Substitutions in a nanobody against a CopG family transcriptional regulator

The target is a CopG family transcriptional regulator from Chloroflexota, possibly one domain of it: MGDDLQFKPVQHSVKLTDEAWAATLERAELESTTASEICERLLKHYLALEEKPARYLPPSGVTRRKRSVYVTRPVWAAARAQKVQEQRSVSAILEQLLRGYLGLDLGRPVDKAPDR

The starting nanobody, numbered sequentially along its chain, is: QVQLVESGGGLVQAGGSLRLSCAASGSLLNVLTRGWYRQAPGKQRELVAAIYKDGSTEYADSVKGRFTISRDNAKNTVYLQMNSLKPGDTAVYYCNLYKLTRSGDEEYWGQGTQVTVSS

A model of the two together, with the target as the first chain:
Amino acid sequence: MGDDLQFKPVQHSVKLTDEAWAATLERAELESTTASEICERLLKHYLALEEKPARYLPPSGVTRRKRSVYVTRPVWAAARAQKVQEQRSVSAILEQLLRGYLGLDLGRPVDKAPDR
Amino acid sequence: QVQLVESGGGLVQAGGSLRLSCAASGSLLNVLTRGWYRQAPGKQRELVAAIYKDGSTEYADSVKGRFTISRDNAKNTVYLQMNSLKPGDTAVYYCNLYKLTRSGDEEYWGQGTQVTVSS
Repeated sequence: MGDDLQFKPVQHSVKLTDEAWAATLERAELESTTASEICERLLKHYLALEEKPARYLPPSGVTRRKRSVYVTRPVWAAARAQKVQEQRSVSAILEQLLRGYLGLDLGRPVDKAPDR
Repeated sequence: QVQLVESGGGLVQAGGSLRLSCAASGSLLNVLTRGWYRQAPGKQRELVAAIYKDGSTEYADSVKGRFTISRDNAKNTVYLQMNSLKPGDTAVYYCNLYKLTRSGDEEYWGQGTQVTVSS
């Protein structure tokens, strides 16, 4: 049911670094889309992975600011469920995904989650 | 592939109750939403209730306070408890499952079960 599958994006508040958000806005312009569509797409891809990549810890001391993103309710609900499993916020998950997609941490070591 | 099998429909008098069931089988990884839709003759199919992966729910305004969606993950089954039924609830009820795969989004529907509410 393609035409009945439309979920309307809903506004959510996230805290993201200025660097990640500015780069996201720039990439959205280049792709002729929106920052929210990029966020939705990255979350869907991440949530579909059977094995999640190592958890990434962003640089300490970097200010994160409140942003509005529009994400469909099924995807956001799945991200909220995933945050419990990963013991970190949806904002932290999104920051990692954006930084990876935008190449913001090339050459930086990442902190891998311990085996459980 | 996912298969959805509804049960529990039927004829009931106004003010009565029914409980619909939807059992899912097959490839059930990354299910994001389970839900119920309904379609009355001559009308568009409409969302009745949905349950999302984080356990939150959504209801059509016309059924709030009367209908409850729930799930039993061990049985891969969702339920719709319908109380205080009205003739306007008469419709074919379809269960729905929305999941993600590496190739994209997938949506599955049951065959539908008739609910008829007599005055």

All structures and binding effects described here are predictions, and none has been measured.

Is N30V a predicted upgrade over the parent, the best design so far, which here is the starting nanobody?

Result: No, it is a sideways move, and the parent stays. Binder N30, in CDR1, hydrogen-bonds to the backbone of target A48. Valine cannot make that bond but packs against A48, while binder L29 gains contact with target E50. The new packing may roughly offset the lost bond.

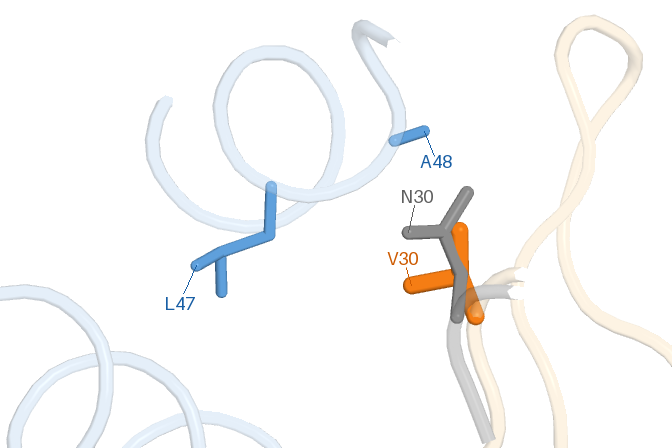
N30V beside target L47 and A48, with the old side chain gray, the new one orange and target residues blue. The close-ups each come from a single predicted structure, whose polar contacts are dashed; only those that persist from model to model count as bonds in the text.

Suppose you are considering the E58I variant. Is it predicted to bind better or worse than the parent?

Result: Far worse, so it is dropped. Binder E58, in CDR2, forms a salt bridge with target R73, and the variant has no reliable modelled pose. Isoleucine offers the arginine no negative charge, which suggests that this pairing helps anchor the interface.

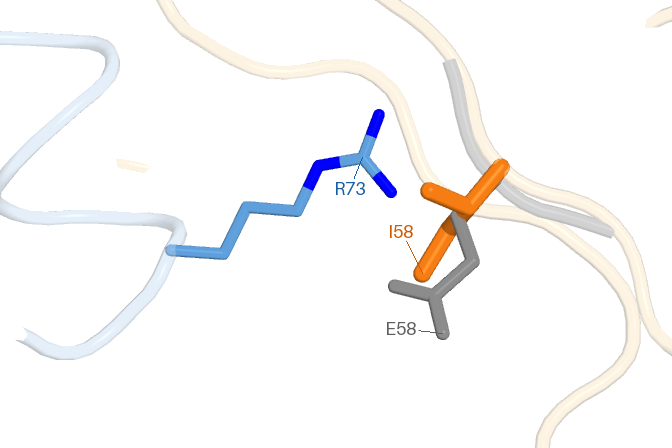
E58I, laid onto the parent's pose, with target R73.

If the binder carries L32V, D54Q and Y98F, does its predicted binding get stronger?

Result: No, it weakens sharply, and the parent stays. In the parent, CDR1 residue L32 packs against target P74 and V75, CDR2 residue D54 touches target A77 and forms a salt bridge with R80, and CDR3 residue Y98 lies against target L5, F7 and P74. The substitutions shorten the first, neutralize the second and strip the hydroxyl from the third. The variant cannot be placed with confidence, and no single change can be blamed.

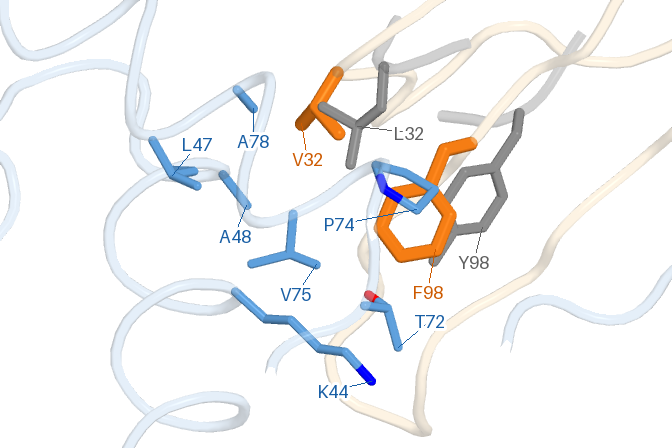
Y98F and L32V among target residues including P74, V75 and A78.

Is the variant with Y52R, L100Y and R102Y expected to bind less well than the parent?

Result: Yes, far less well, and all three are discarded. Binder Y52, in CDR2, rests on target R73, P74 and A77. In CDR3, L100 packs against target K44, and R102 only grazes target L49 and E50. No dependable pose emerges for the variant. An arginine at 52 might be repelled by target R73, but the other changes could also contribute.

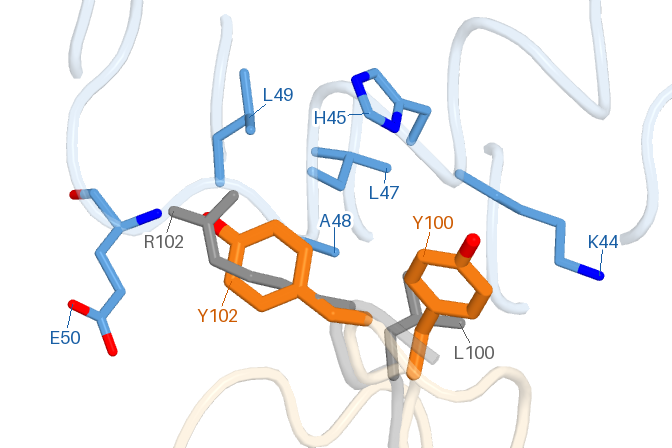
L100Y and R102Y, laid onto the parent's pose, near target K44, A48, L49 and E50.

Is L32W an upgrade in predicted binding?

Result: No, it is a large downgrade and is not kept. Binder L32 sits against P74 and V75 on a target helix, whereas the tryptophan variant has no convincing placement. Both side chains are hydrophobic, so the likely difficulty is fitting a broad, rigid ring system into a space that suits leucine.

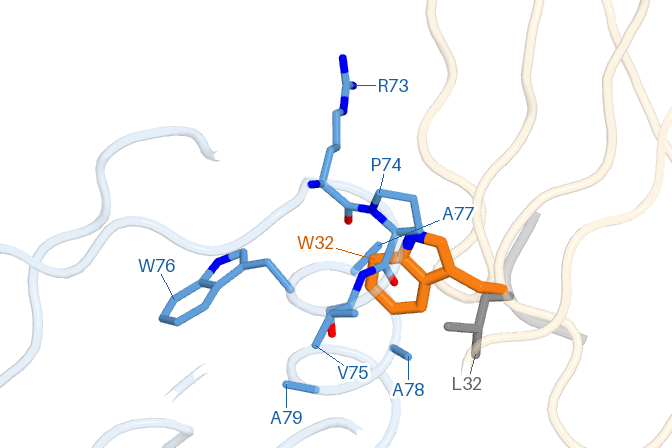
L32W, laid onto the parent's pose, beside target P74, V75 and A78.

Does the Y98H variant come out better or worse than the parent in predicted binding?

Result: Neither, it is about the same, and the parent stays. Histidine keeps the tyrosine's contacts with target F7 and P74 but no longer reaches L5, and binder L32 loses target V75. A smaller flat ring seems able to do the essential work here.

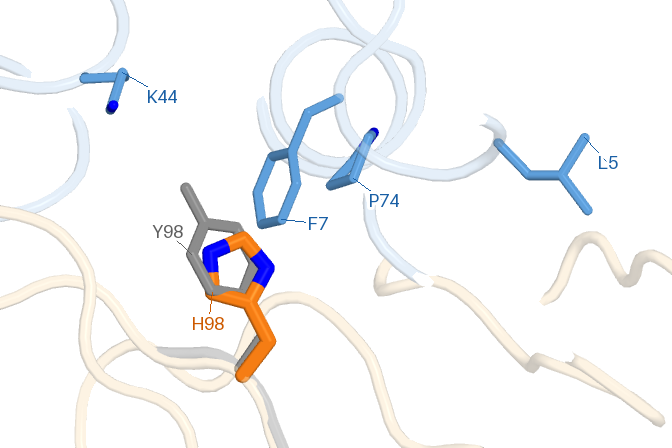
Y98H with target L5, F7, K44 and P74.

With N30F, D54W and T57D together, is the binder expected to hold the target more strongly?

Result: No, predicted binding is much weaker, so none is carried forward. The parent has a hydrogen bond from N30 to the backbone of target A48, the salt bridge from D54 to target R80, and a backbone hydrogen bond between CDR2 residue T57 and target R73. The variant's position on the target is uncertain. Losing the charge at 54 and adding two bulky rings are plausible causes that this design cannot separate.

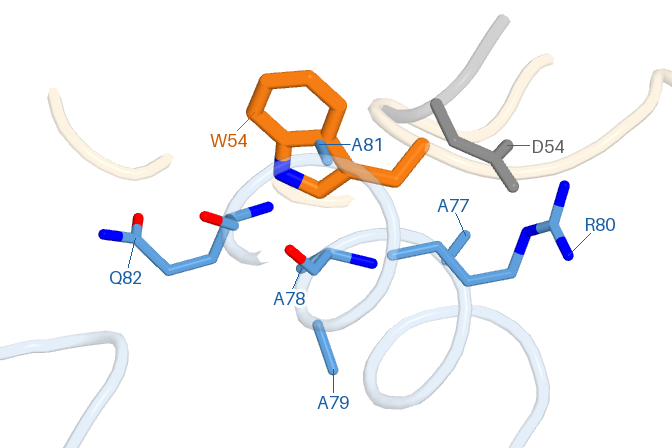
D54W, laid onto the parent's pose, near target A77, R80 and A81.

Would the variant with D54E, S56G and Y98W be predicted to bind less well than the parent?

Result: Yes, by a wide margin, and the parent stays. Glutamate preserves the charge that binder D54 presents to target R80 but lengthens the side chain. Binder S56 has only a glancing contact with target R73, and glycine may loosen CDR2. Tryptophan enlarges the ring that faces target L5, F7 and P74. With no trustworthy pose, the share of each is unknown.

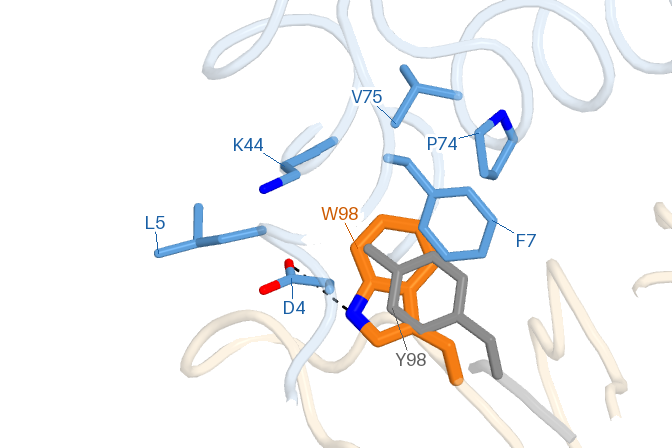
Y98W with target residues including L5, F7, P74 and V75.

Does Y52T count as a predicted upgrade over the parent?

Result: No, it is a steep downgrade and is set aside. The ring of binder Y52 spans target R73, P74 and A77, and the threonine variant does not settle into a confident pose. Threonine retains a hydroxyl but is far shorter, so the tyrosine's reach and broad surface probably matter.

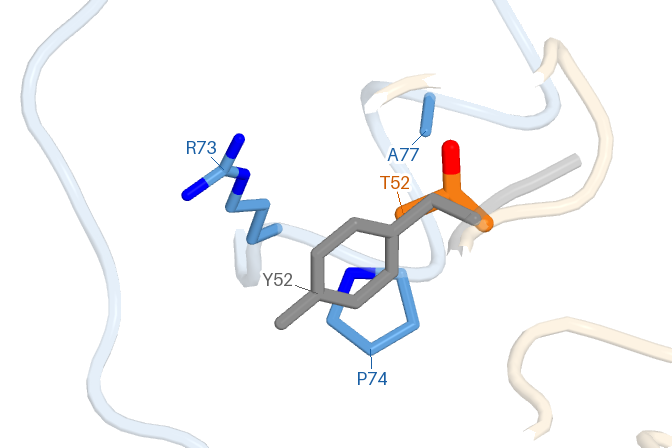
Y52T, laid onto the parent's pose, with target R73, P74 and A77.

Suppose Y98M is on offer. Is its predicted binding better or worse than the parent's?

Result: Worse, so tyrosine stays. Methionine keeps target F7 but gives up L5 and P74. Binder L32 also loses target V75, although binder L100 gains target L47 and A48. A flexible chain appears to be a poor stand-in for a flat ring between F7 and P74.

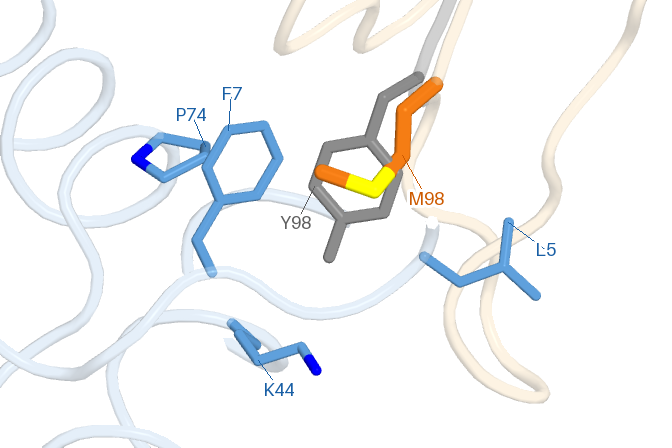
Y98M with target L5, F7, K44 and P74.

If the binder carries L29R, does its modelled binding strengthen?

Result: Yes, it gets stronger, and this design becomes the parent. Position 29, in CDR1, only brushes target E50 with either side chain. The new contacts appear elsewhere: binder framework residue Y37 packs against target L5, and in CDR3, D105 packs against target K44 and E107 hydrogen-bonds to the backbone of target L5. A positive charge near E50 may help, though this model shows no salt bridge there.

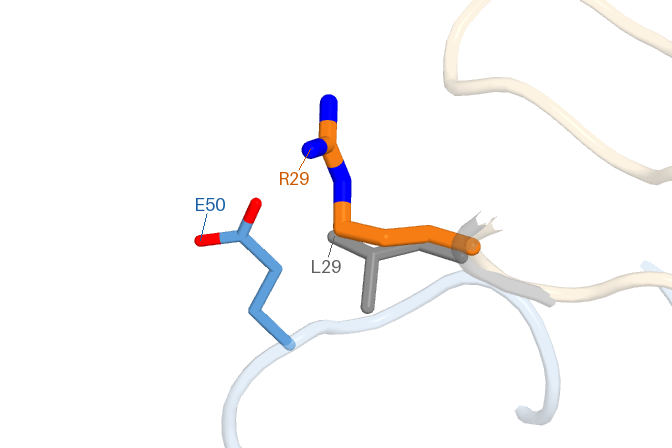
L29R with target E50.

Is the R102N variant expected to bind less well than the new parent?

Result: Yes, less well, and the parent keeps its arginine. Neither side chain at this CDR3 position makes a stable contact with the target, so the contacts do not explain the decline.

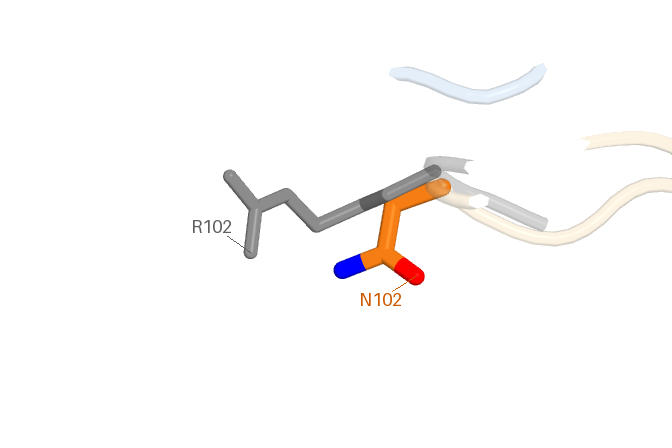
R102N, with no target residue near enough to be drawn.

Is N30T an upgrade over the parent, as predicted?

Result: No, it is a sideways move and is not adopted. In this parent, N30 just skims target L47 and A48. Threonine packs against A48, and binder R29 gains hydrogen bonds to the backbone of target A48 and L49. As with valine, a small side chain is tolerated at 30 without a clear benefit.

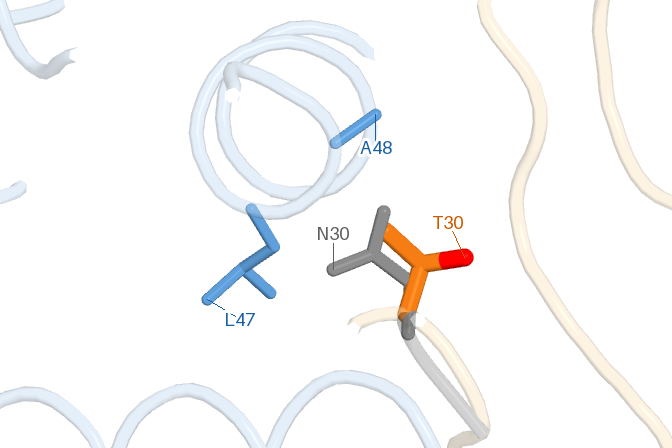
N30T with target L47 and A48.

Consider the E107Y variant. Is it predicted to bind better or worse than the parent?

Result: Better, and it becomes the parent. Binder E107 packs against target D4 and L5 and hydrogen-bonds to the L5 backbone, but this puts its negative charge close to that of D4. Tyrosine touches target L5 and F7 only lightly, and binder D105 loses its packing against target K44. Since the design improves despite thinner contacts, relief of charge repulsion is a likely reason.

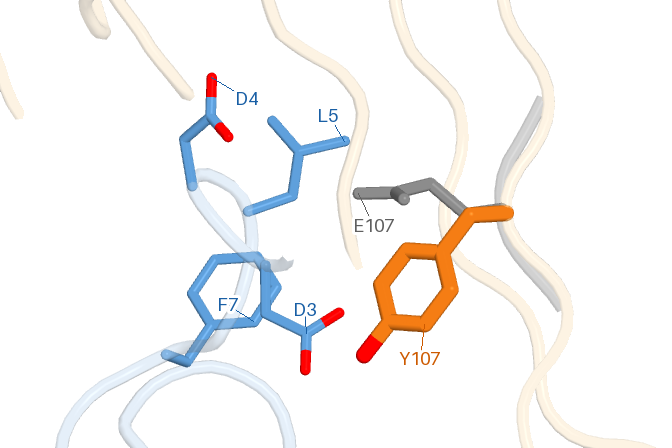
E107Y with target D3, D4, L5 and F7.

Does D54Y make the predicted binding stronger?

Result: No, it becomes far weaker, and the aspartate stays. Binder D54 lies against target A77 and pairs with R80, while the tyrosine variant cannot be reliably positioned. Here the change at 54 stands alone, and the lost charge, the added bulk or both may be responsible. The earlier glutamate variant kept the charge, but its other substitutions leave the question open.

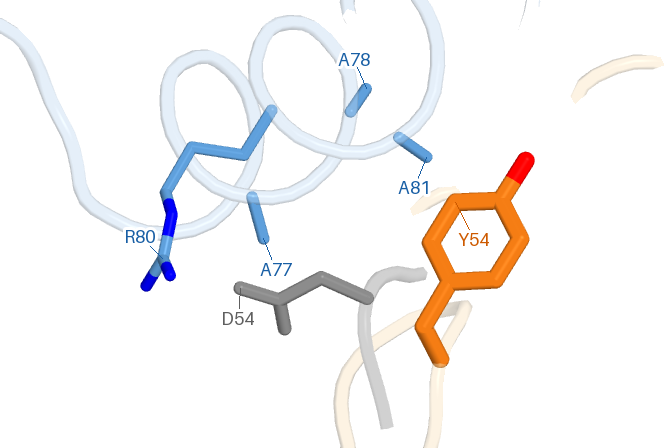
D54Y, laid onto the parent's pose, with target A77, A78, R80 and A81.

Is the variant with T33L, T57I and R102N predicted to bind less well than the parent?

Result: No, it is expected to bind better, and all three pass into the new parent. In CDR1, L33 packs against target F7 as threonine did, with a larger nonpolar side chain. Binder I57 only grazes target R73, without the backbone hydrogen bond seen for T57, and binder N102 comes into faint contact with target A48. Binder Y107 now packs against target F7, and framework residue W109 against target M1.

Fuller packing around the target's N-terminal loop may account for the gain, but no single substitution can take the credit. R102N was unfavorable alone in an earlier parent, so it may be a passenger here or depend on its surroundings.

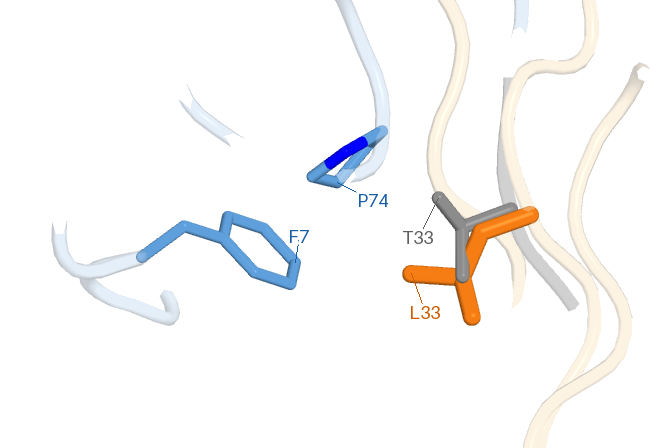
T33L with target F7 and P74.

Is Y98L a predicted upgrade over this parent?

Result: No, it is a downgrade, and the parent stays. Leucine touches target F7 and P74, as tyrosine does. Binder L33 gains target P74, while binder L32 loses V75. That loss also occurred with histidine at no clear cost, so the contacts alone do not explain the result. Like methionine, leucine may miss the flat face of a ring.

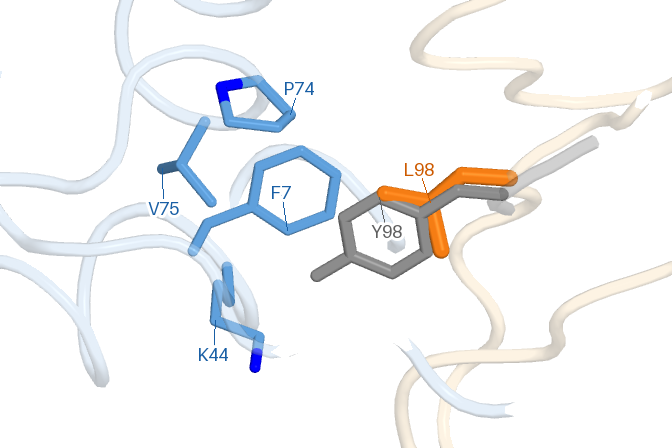
Y98L with target F7, K44, P74 and V75.

Suppose you are weighing the Y98W variant. Is its expected binding better or worse than the parent's?

Result: Far worse, so tyrosine is retained. Tryptophan still contacts target F7 and P74, and binder L33 gains P74, but binder L32 loses target V75 and binder Y107 loses target F7. The double ring may crowd its neighbors out of place, suggesting that size matters here as well as aromatic character.

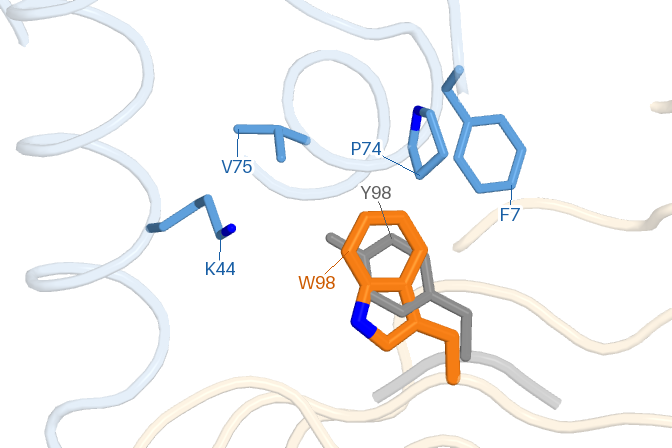
Y98W with target F7, K44, P74 and V75.

The best design overall carries L29R, T33L, T57I, R102N and E107Y. It has a confidently modelled interface and is predicted to bind far better than the starting nanobody.

Its sequence is: QVQLVESGGGLVQAGGSLRLSCAASGSLRNVLLRGWYRQAPGKQRELVAAIYKDGSIEYADSVKGRFTISRDNAKNTVYLQMNSLKPGDTAVYYCNLYKLTNSGDEYYWGQGTQVTVSS

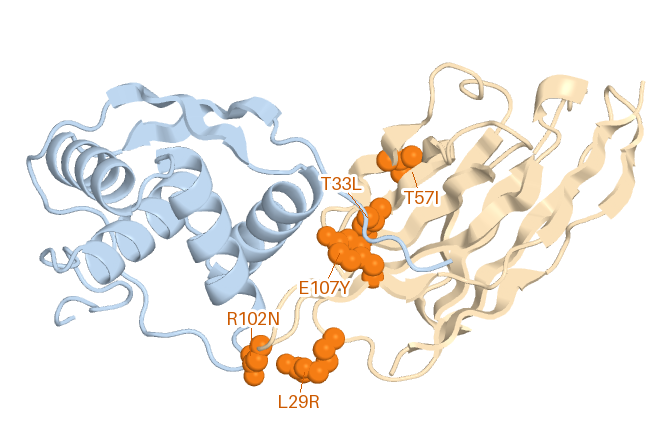
The final complex, with the target pale blue, the binder pale orange and the side chains that differ from the start as orange spheres.

Along the target helix from R73 to R80, the predictions favor a nonpolar center flanked by acids. Binder L32 covers target P74 and V75, binder Y52 spans target R73, P74 and A77, and binder K53 rests on target A78. Binder E58 and D54 form salt bridges with target R73 and R80, respectively. Tryptophan at 32, threonine at 52, tyrosine at 54 and isoleucine at 58 each bring a large predicted loss.

At the target's N-terminal loop, the predictions favor nonpolar packing: binder L33 and Y107 against target F7, binder Y37, Y107 and W109 against target L5, and binder R45 and W109 against target M1. An acid near target D4 seems best avoided. Binder position 98 links target F7 to P74 and appears to need a single flat ring, with tyrosine and histidine comparable, methionine and leucine worse, and tryptophan far worse.

Elsewhere, binder L100 packs against target K44 and binder D105 pairs with its charge, although neither is tested alone. Binder position 30 accepts asparagine, valine or threonine. At binder position 29 the predictions favor arginine, which in the final model forms a salt bridge with target E50.